Variants of a minibinder for a TlpA family protein disulfide reductase

The target was a TlpA family protein disulfide reductase from Gammaproteobacteria: MGRMRWIVGAMAVALGMAALHAMPALASPDVGEVPPDYLGKTPKGEEIRISEHRGKVLVVTFWASWCPHCRRQFPVLDALQQHIDPSQLRVVVVNFKEDTPTYRAILRQARDSAVTWTHDRSGAVSDAYGVNSVPHTFVIDKAGLVANVSRGYSADSIQAFGAVIDELLAEPPPNEDPPAAEPVASFAPGA

The first template was a 64-residue minibinder: QSFYFRREDIEIARALLNNDKLSEKTRRILLKGRLEILKYYYEEDDNDDVKDVIQEIIEYLKKQ

Predicted structure:
Amino acid sequence: MGRMRWIVGAMAVALGMAALHAMPALASPDVGEVPPDYLGKTPKGEEIRISEHRGKVLVVTFWASWCPHCRRQFPVLDALQQHIDPSQLRVVVVNFKEDTPTYRAILRQARDSAVTWTHDRSGAVSDAYGVNSVPHTFVIDKAGLVANVSRGYSADSIQAFGAVIDELLAEPPPNEDPPAAEPVASFAPGA
Amino acid sequence: QSFYFRREDIEIARALLNNDKLSEKTRRILLKGRLEILKYYYEEDDNDDVKDVIQEIIEYLKKQ
């Protein structure tokens, strides 16, 4: 017949667990934000990650064959990759949740295109990006930050996209030294 | 397929042809992609508006 003084400890544990469950879902990345890194695997099994493409502009489009705007967009994406060296710009087309036979048919139709395909069959990549409709395009700068986001395909969106591409390609890569200078540490002893 | 898409793609092409704020390189690339869609429409339906904008793009792309 004694009251335990240990009741206080049980309450502290309960509060900690509730805080962990209250975390909000991630939203779609906006301009200036770091996007989710993983974009899926290519047909040859290469993993595509934003962090491995520093110094390049990335054009990431969530795309599906049943989407009329997506099909109209593809020749522009193809032309972009065909006429810009992959060392400067890489187009990544993420197939949005289509089944494997459909995805393979798309790859056959597009076999002469230089765009990079990945397959988000499960939706894990689109979920991380907060993408629930297509087309949805993210332009990512040479430092790995989102520079433009567009949904659908219109005169306004393609002109804005073009203007962003012009601006981003003109910038030096983040890992390239400015003309006439190396980092100061190199100059101190013998630049 | 839709005549709405055809009109919208003509509008996009004309907007790009008139956008002198884009670099010539980028405008040429975007118009090359537009040309492919417009040629598809013209093969399905011999539409005069599609034919006219195709000619405008081709003439633009022939410039140095």

Every structure and every effect on binding described here came from computation, so please take them as reasonable guesses and not as laboratory results.

1. The isoleucine 29 to tyrosine variant was thought to leave this binder less able to bind the target. Ile29, in the binder's second helix, had packed on the target's Ala79, Leu80, His83 and Ile84. Tyr29 kept all of these except Ala79 and added a hydrogen bond to the backbone of His83. The bulkier, more polar ring probably suited this largely greasy patch less well. The template stayed as it was.

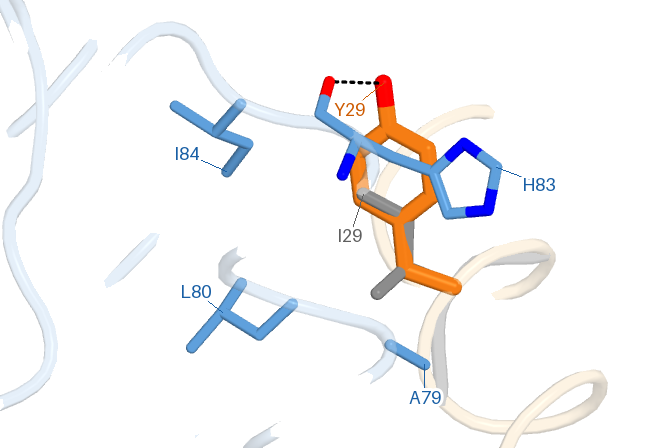
Isoleucine 29 to tyrosine, with the old side chain in gray, the new one in orange and the target's Ala79, Leu80, His83 and Ile84 in blue. In every panel, a dashed line is a polar contact in that particular model; the text follows the consensus of the predictions, so the two can differ.

2. Should leucine 30 to phenylalanine be made, recognition of the target was expected to continue unaltered. Leu30, also in the second helix, had packed on the target's Phe161. Phe30 kept that contact and spread onto Val76, Ile158 and Gly162. Both side chains are hydrophobic, and leucine may already have supplied most of what this spot needed. The template was kept.

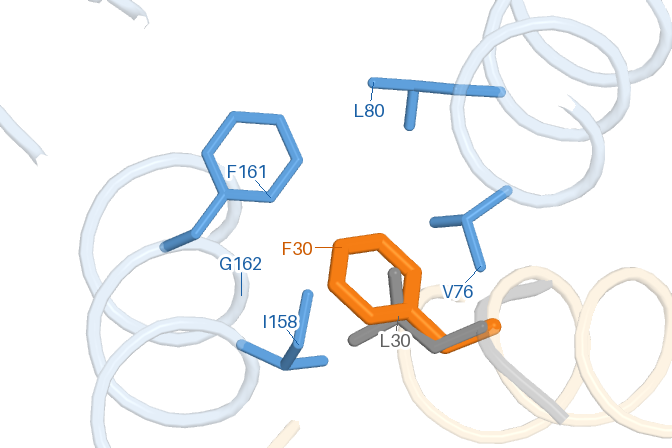
Leucine 30 to phenylalanine, beside the target's Val76, Leu80, Ile158, Phe161 and Gly162.

3. It would seem, from the predictions, that leucine 30 to lysine left affinity for the target far lower. Leu30's packing on the target's Phe161 was the contact at stake, and the model could not place the lysine variant with any confidence, so its new contacts can't be read. A likely reason is that lysine brings a positive charge to a spot lined with hydrophobic side chains. The edit was dropped.

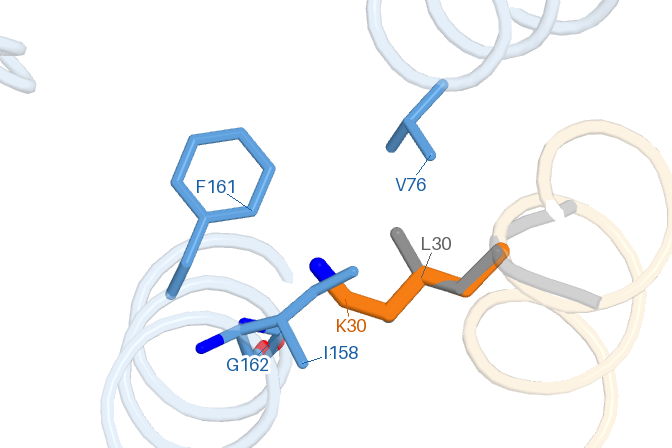
Leucine 30 to lysine, with the variant laid onto the earlier design's pose near the target's Val76, Ile158, Phe161 and Gly162.

4. As long as phenylalanine 5 to histidine, lysine 25 to threonine and isoleucine 29 to serine were included, the binder was predicted to underperform the template. Phe5, in the first helix, had packed on the target's Pro68, His69 and Arg72; His5 kept only Arg72, by packing and a hydrogen bond. Ser29 held on to Leu80 and His83 but lost Ala79 and Ile84. Residue 25 stayed marginal, near His83 and Ile84, and the binder's Arg34 lost its hydrogen bond to the backbone of Arg72. Swapping two hydrophobic side chains for polar ones was probably costly, though the edits were never separated. The template stood.

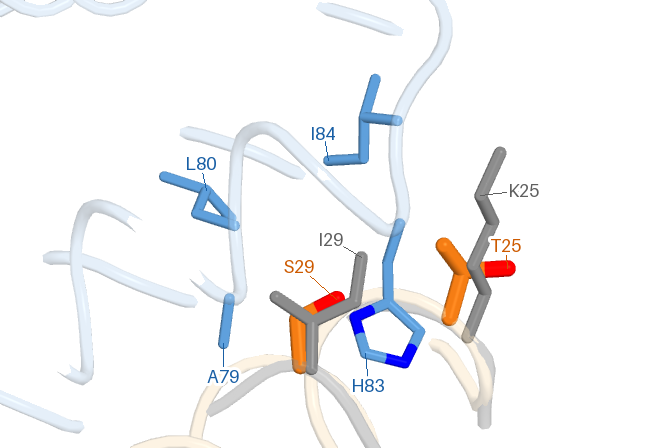
Isoleucine 29 to serine and lysine 25 to threonine, with the old binder laid onto the new pose beside the target's Ala79, Leu80, His83 and Ile84.

5. The binder bearing tyrosine 41 to histidine was predicted to stick to the target as well as the template did. Tyr41, further along the second helix, had only grazed the target's Arg72, and His41 made no lasting contact at all. With so little contact there to begin with, there was presumably little to lose. The template did not change.

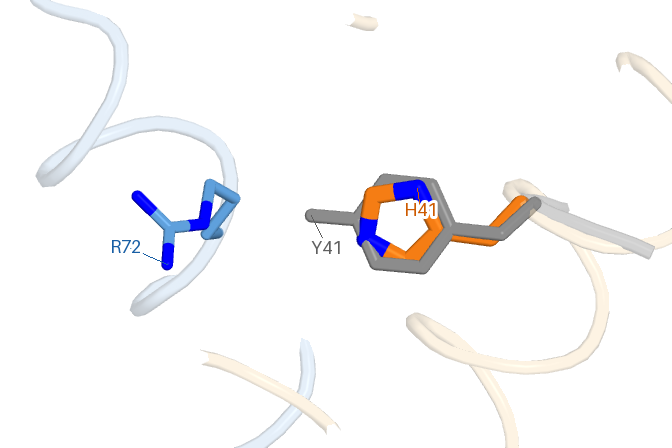
Tyrosine 41 to histidine, near the target's Arg72.

6. The variant with aspartate 9 to threonine, alanine 15 to valine and aspartate 48 to proline bound the target worse, probably. Asp9, in the first helix, had formed a salt bridge with the target's Arg72, which Thr9 merely brushed. Val15 packed more firmly than alanine had on Ala155 and Gln159. Residue 48, in the third helix, touched nothing on the target before or after. Threonine has no charge to offer Arg72, which may explain the loss, but the three edits came as a set. The template was retained.

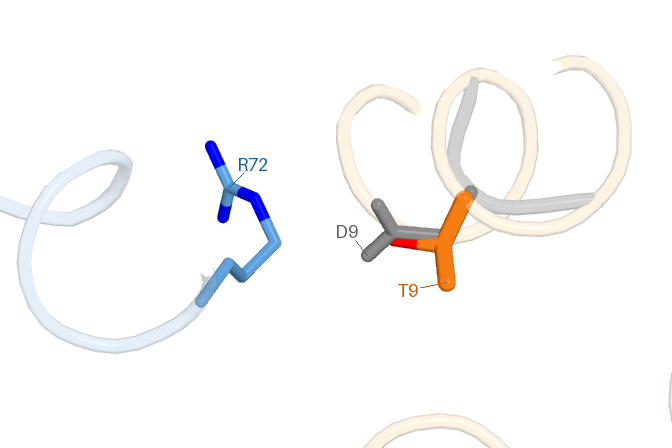
Aspartate 9 to threonine, facing the target's Arg72.

7. The variant with aspartate 9 to serine, leucine 30 to phenylalanine and lysine 32 to isoleucine was thought to leave this binder less able to bind the target. Ser9 lost the salt bridge with the target's Arg72. Phe30 again spread out, over Val76, Leu80, Ile158, Phe161 and Gly162, while Ile32 kept lysine's packing on His83. Elsewhere Phe5 let go of Pro68, Glu8 lost its own salt bridge with Arg72, and Arg34 lost its bond to that residue's backbone. Since phenylalanine 30 alone had looked neutral, the weakened pairing with Arg72 is a likelier source of the drop. None of the edits was kept.

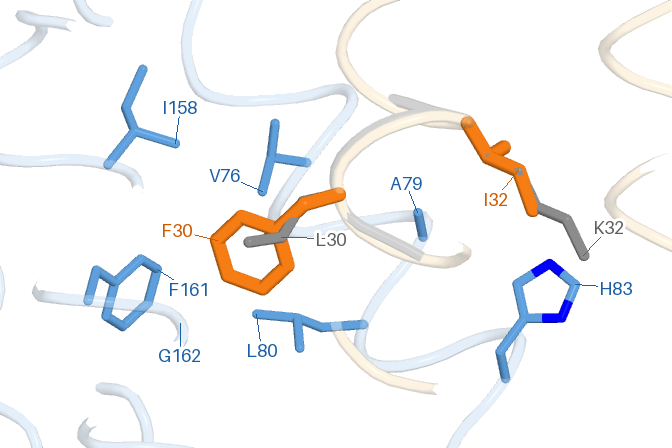
Leucine 30 to phenylalanine and lysine 32 to isoleucine, among the target's Val76, Ala79, Leu80, His83, Ile158, Phe161 and Gly162.

8. Should glutamate 8 to arginine be made, recognition of the target was expected to improve. Glu8, in the first helix, had formed a salt bridge with the target's Arg72. Arg8 turned instead to Tyr153, packing on it and hydrogen bonding to its backbone. The binder's Tyr41 now packed on Arg72, and Tyr42 formed a hydrogen bond with it. Asp9 still supplied a negative charge for Arg72, so giving up Glu8's may have cost little. This edit was carried forward, and arginine 8 became part of the template.

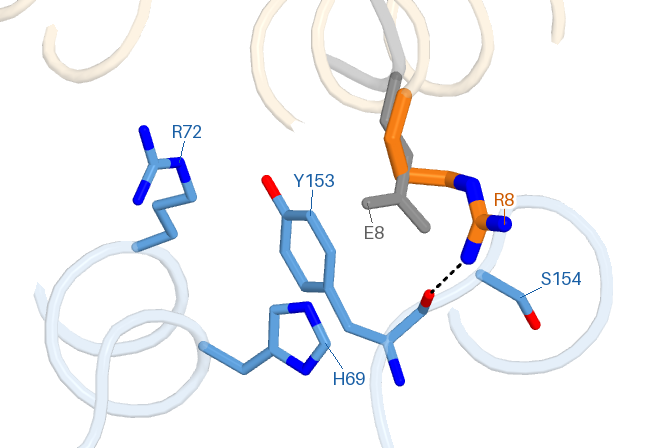
Glutamate 8 to arginine, near the target's His69, Arg72, Tyr153 and Ser154.

9. It would seem, from the predictions, that leucine 16 to phenylalanine, lysine 25 to valine and tyrosine 41 to aspartate together left affinity for the target far lower. Phe16, in the first helix, still packed on the target's Ile158, as leucine had. Val25 lost a marginal contact, and Asp41 exchanged packing on Arg72 for a salt bridge. Around them, Ala15 gained packing on Gln159, Asn19 lost its hydrogen bond to that residue, and Leu30 moved from Phe161 to Leu80. These shifts don't fully explain so large a drop. The template, with arginine 8, stayed.

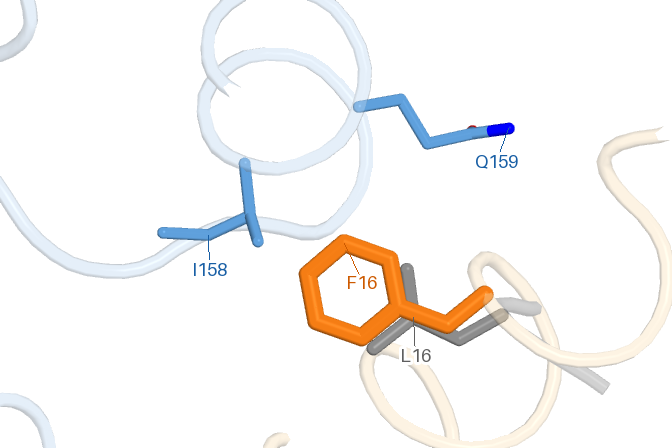
Leucine 16 to phenylalanine, near the target's Ile158 and Gln159.

10. As long as glycine 33 to valine, arginine 34 to leucine and glutamate 36 to asparagine were included, the binder was predicted to underperform the template. All three sit in the second helix. Val33 packed on the target's Pro75 and Val76, which glycine had only skimmed. Arg34 had hydrogen bonded to the backbone of Arg72 and to Tyr153, also packing on the latter; Leu34 just grazed Tyr153. Asn36 lost glutamate's packing on Pro75, though it also removed a negative charge from near the target's Asp78. Leucine's side chain cannot hydrogen bond, a plausible part of the loss, but the set was not split. The template was unchanged.

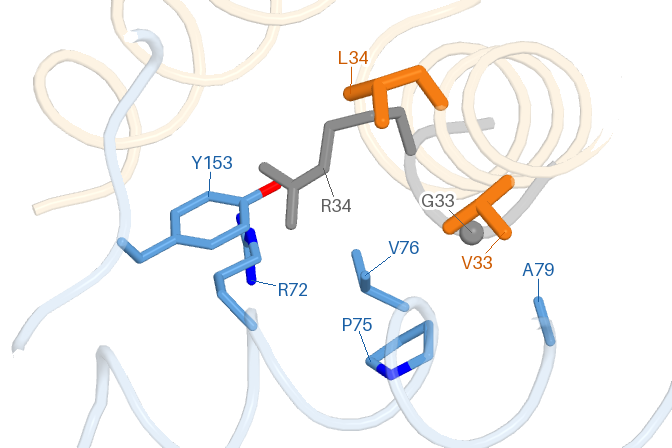
Glycine 33 to valine and arginine 34 to leucine, near the target's Arg72, Pro75, Val76, Ala79 and Tyr153.

11. The binder bearing glutamate 11 to histidine, leucine 16 to lysine and lysine 32 to alanine was predicted to stick to the target far worse than the template. Glu11 had touched the target's Ala155 only lightly, Leu16 had packed on Ile158, and Lys32 had packed on His83. The variant's placement was too uncertain to show what replaced those contacts. Lysine 16 would set a charge against hydrophobic Ile158, which makes it a suspect, though not an isolated one. The edits were discarded.

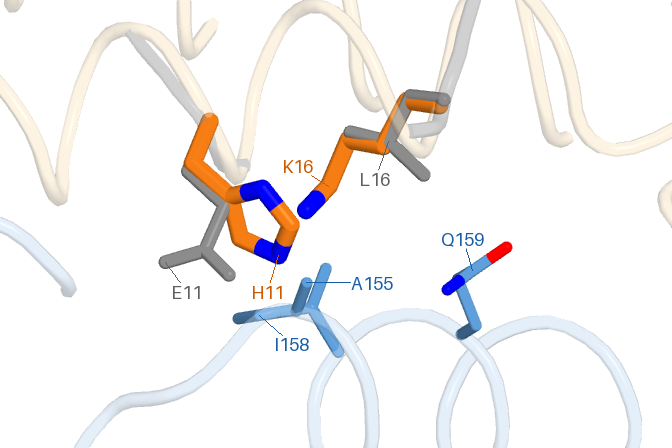
Leucine 16 to lysine and glutamate 11 to histidine, with the variant laid onto the earlier design's pose near the target's Ala155, Ile158 and Gln159.

12. The variant with aspartate 9 to serine, threonine 26 to histidine and isoleucine 29 to methionine bound the target far worse, probably. Asp9 had paired with the target's Arg72 and also hydrogen bonded to Tyr153. Thr26, early in the second helix, had packed on Gly162 and Asp166 and hydrogen bonded to Asp166, while Ile29 had filled its usual greasy patch. Again the model settled on no reliable arrangement. Serine cannot replace aspartate's charge, but the blame can't be divided among the three. The template held.

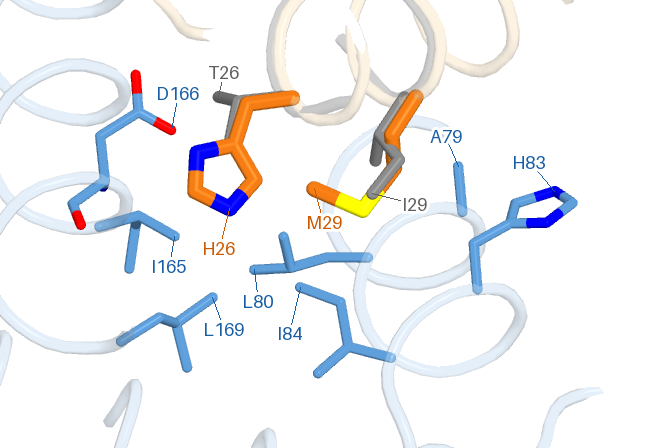
Isoleucine 29 to methionine and threonine 26 to histidine, with the variant laid onto the earlier design's pose near the target's Ala79, Leu80, His83, Ile84, Ile165, Asp166 and Leu169.

13. The leucine 30 to phenylalanine variant, now tried alongside arginine 8, was thought to leave this binder just as able to bind the target. Leucine had packed on the target's Phe161; phenylalanine covered Val76, Leu80, Ile158, Phe161 and Gly162. As before, the wider contact brought no predicted gain, which suggests that either hydrophobic side chain serves here. Leucine stayed in the template.

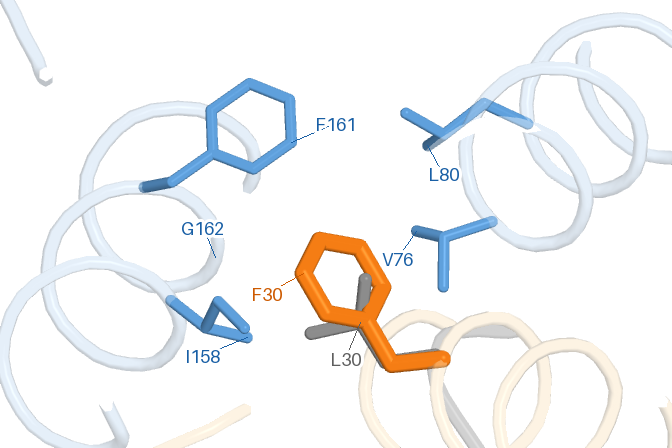
Leucine 30 to phenylalanine in the arginine 8 background, beside the target's Val76, Leu80, Ile158, Phe161 and Gly162.

14. Should serine 23 to alanine, isoleucine 37 to valine and tyrosine 41 to histidine be made, recognition of the target was expected to continue unaltered. Ser23, in the loop between the first two helices, had hydrogen bonded to the target's Asp166 through both backbone and side chain; Ala23 kept the backbone bond. Val37 still packed on Arg72 and Pro75, and His41 still packed on Arg72. The swaps probably passed quietly because most of the contacts survived. None was carried forward.

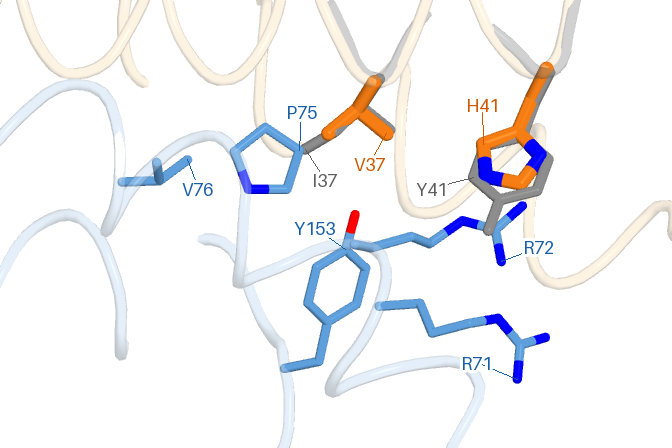
Isoleucine 37 to valine and tyrosine 41 to histidine, near the target's Arg71, Arg72, Pro75, Val76 and Tyr153.

15. It would seem, from the predictions, that leucine 16 to phenylalanine, asparagine 19 to aspartate and isoleucine 29 to glutamine left affinity for the target far lower. The binder was modelled in a different pose. Phe16 now packed on the target's Ala105, Ile106 and Gln109, Asp19 formed a salt bridge with Arg108, and Gln29 only skimmed Glu98 and Thr102. Polar glutamine was probably a poor stand-in for isoleucine on the original greasy patch, though its share of the effect is unknown. The template remained.

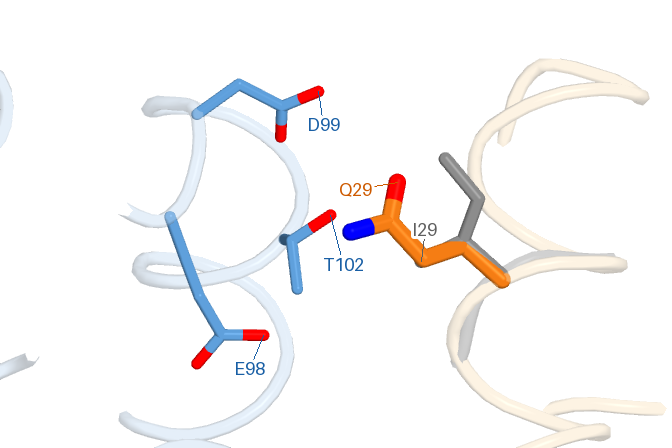
Isoleucine 29 to glutamine, with the old binder laid onto the new pose near the target's Glu98, Asp99 and Thr102.

16. As long as glutamate 11 to histidine, leucine 30 to phenylalanine and arginine 34 to glutamine were included, the binder was predicted to outbind the template. His11 packed on the target's Ala155, where glutamate had barely reached. Phe30 covered Val76, Ile158, Phe161 and Gly162. Gln34 kept the hydrogen bond to Tyr153 but gave up arginine's bond to the backbone of Arg72. Nearby, Arg8 shifted its packing from Tyr153 to His69, and Lys32 gained a hydrogen bond to His83. Phenylalanine 30 alone had twice looked neutral, so the gain probably depended on histidine 11, glutamine 34 or the combination. All three edits joined the template.

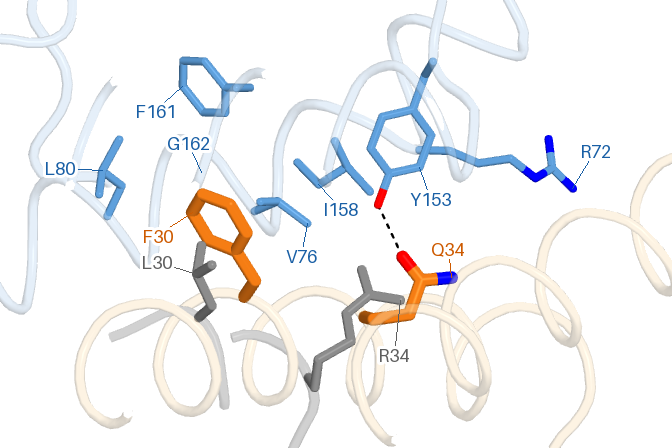
Leucine 30 to phenylalanine and arginine 34 to glutamine, near the target's Arg72, Val76, Leu80, Tyr153, Ile158, Phe161 and Gly162.

17. The binder bearing isoleucine 12 to methionine, glutamate 36 to glutamine and isoleucine 37 to methionine was predicted to stick to the target as well as the template did. Met12 kept the packing on the target's Tyr153, Ser154 and Ala155 and added Ile158. Gln36 still packed on Pro75, and Met37 on Arg72 and Pro75. Two hydrogen bonds, from Gln34 to Tyr153 and from Tyr42 to Arg72, disappeared. Methionine is hydrophobic like isoleucine, which fits the flat result. The template was left alone.

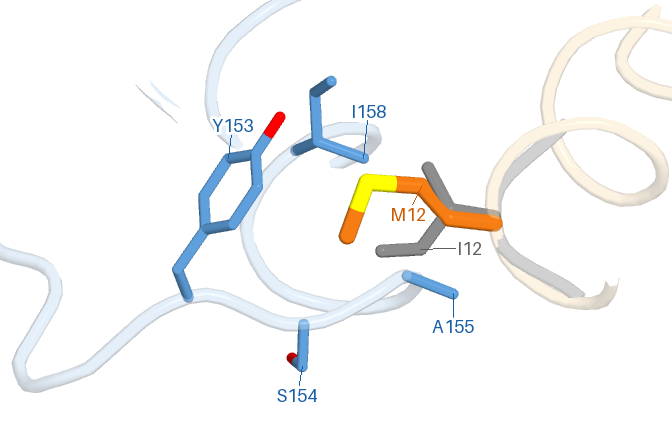
Isoleucine 12 to methionine, near the target's Tyr153, Ser154, Ala155 and Ile158.

The best design overall was therefore the one carrying arginine 8, histidine 11, phenylalanine 30 and glutamine 34: QSFYFRRRDIHIARALLNNDKLSEKTRRIFLKGQLEILKYYYEEDDNDDVKDVIQEIIEYLKKQ

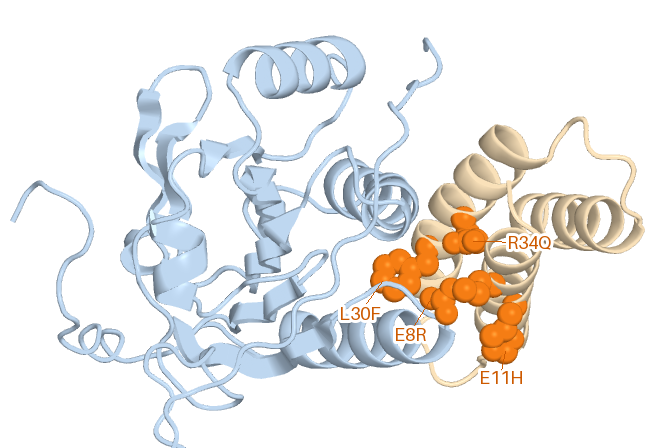
The whole final complex, with the target in pale blue, the binder in pale orange and the side chains that differ from the start as orange spheres.

So what does this target seem to want? The predictions favor a hydrophobic core on the binder's second helix. Isoleucine is the safest choice at 29: tyrosine alone did worse, and serine, methionine and glutamine appeared only in losing sets. Position 30 accepts leucine or phenylalanine but not lysine. On the first helix, phenylalanine 5 and leucine 16 look worth keeping, though their replacements were tested only in company. Positions 12 and 37 seem to tolerate other hydrophobic side chains.

Around the target's Arg72, aspartate 9 is worth holding, since threonine and serine there came only in losing sets. Arginine at 8 has the clearest support, having helped on its own. At 34, glutamine, which can still hydrogen bond to Tyr153, came with a gain and leucine with a loss, neither in isolation. Histidine 11 also came with that gain, but it had featured in a failed set too, so its value remains open. Above all, the predictions advise against placing a charge at position 30, and they give reason for caution about polar replacements at 29.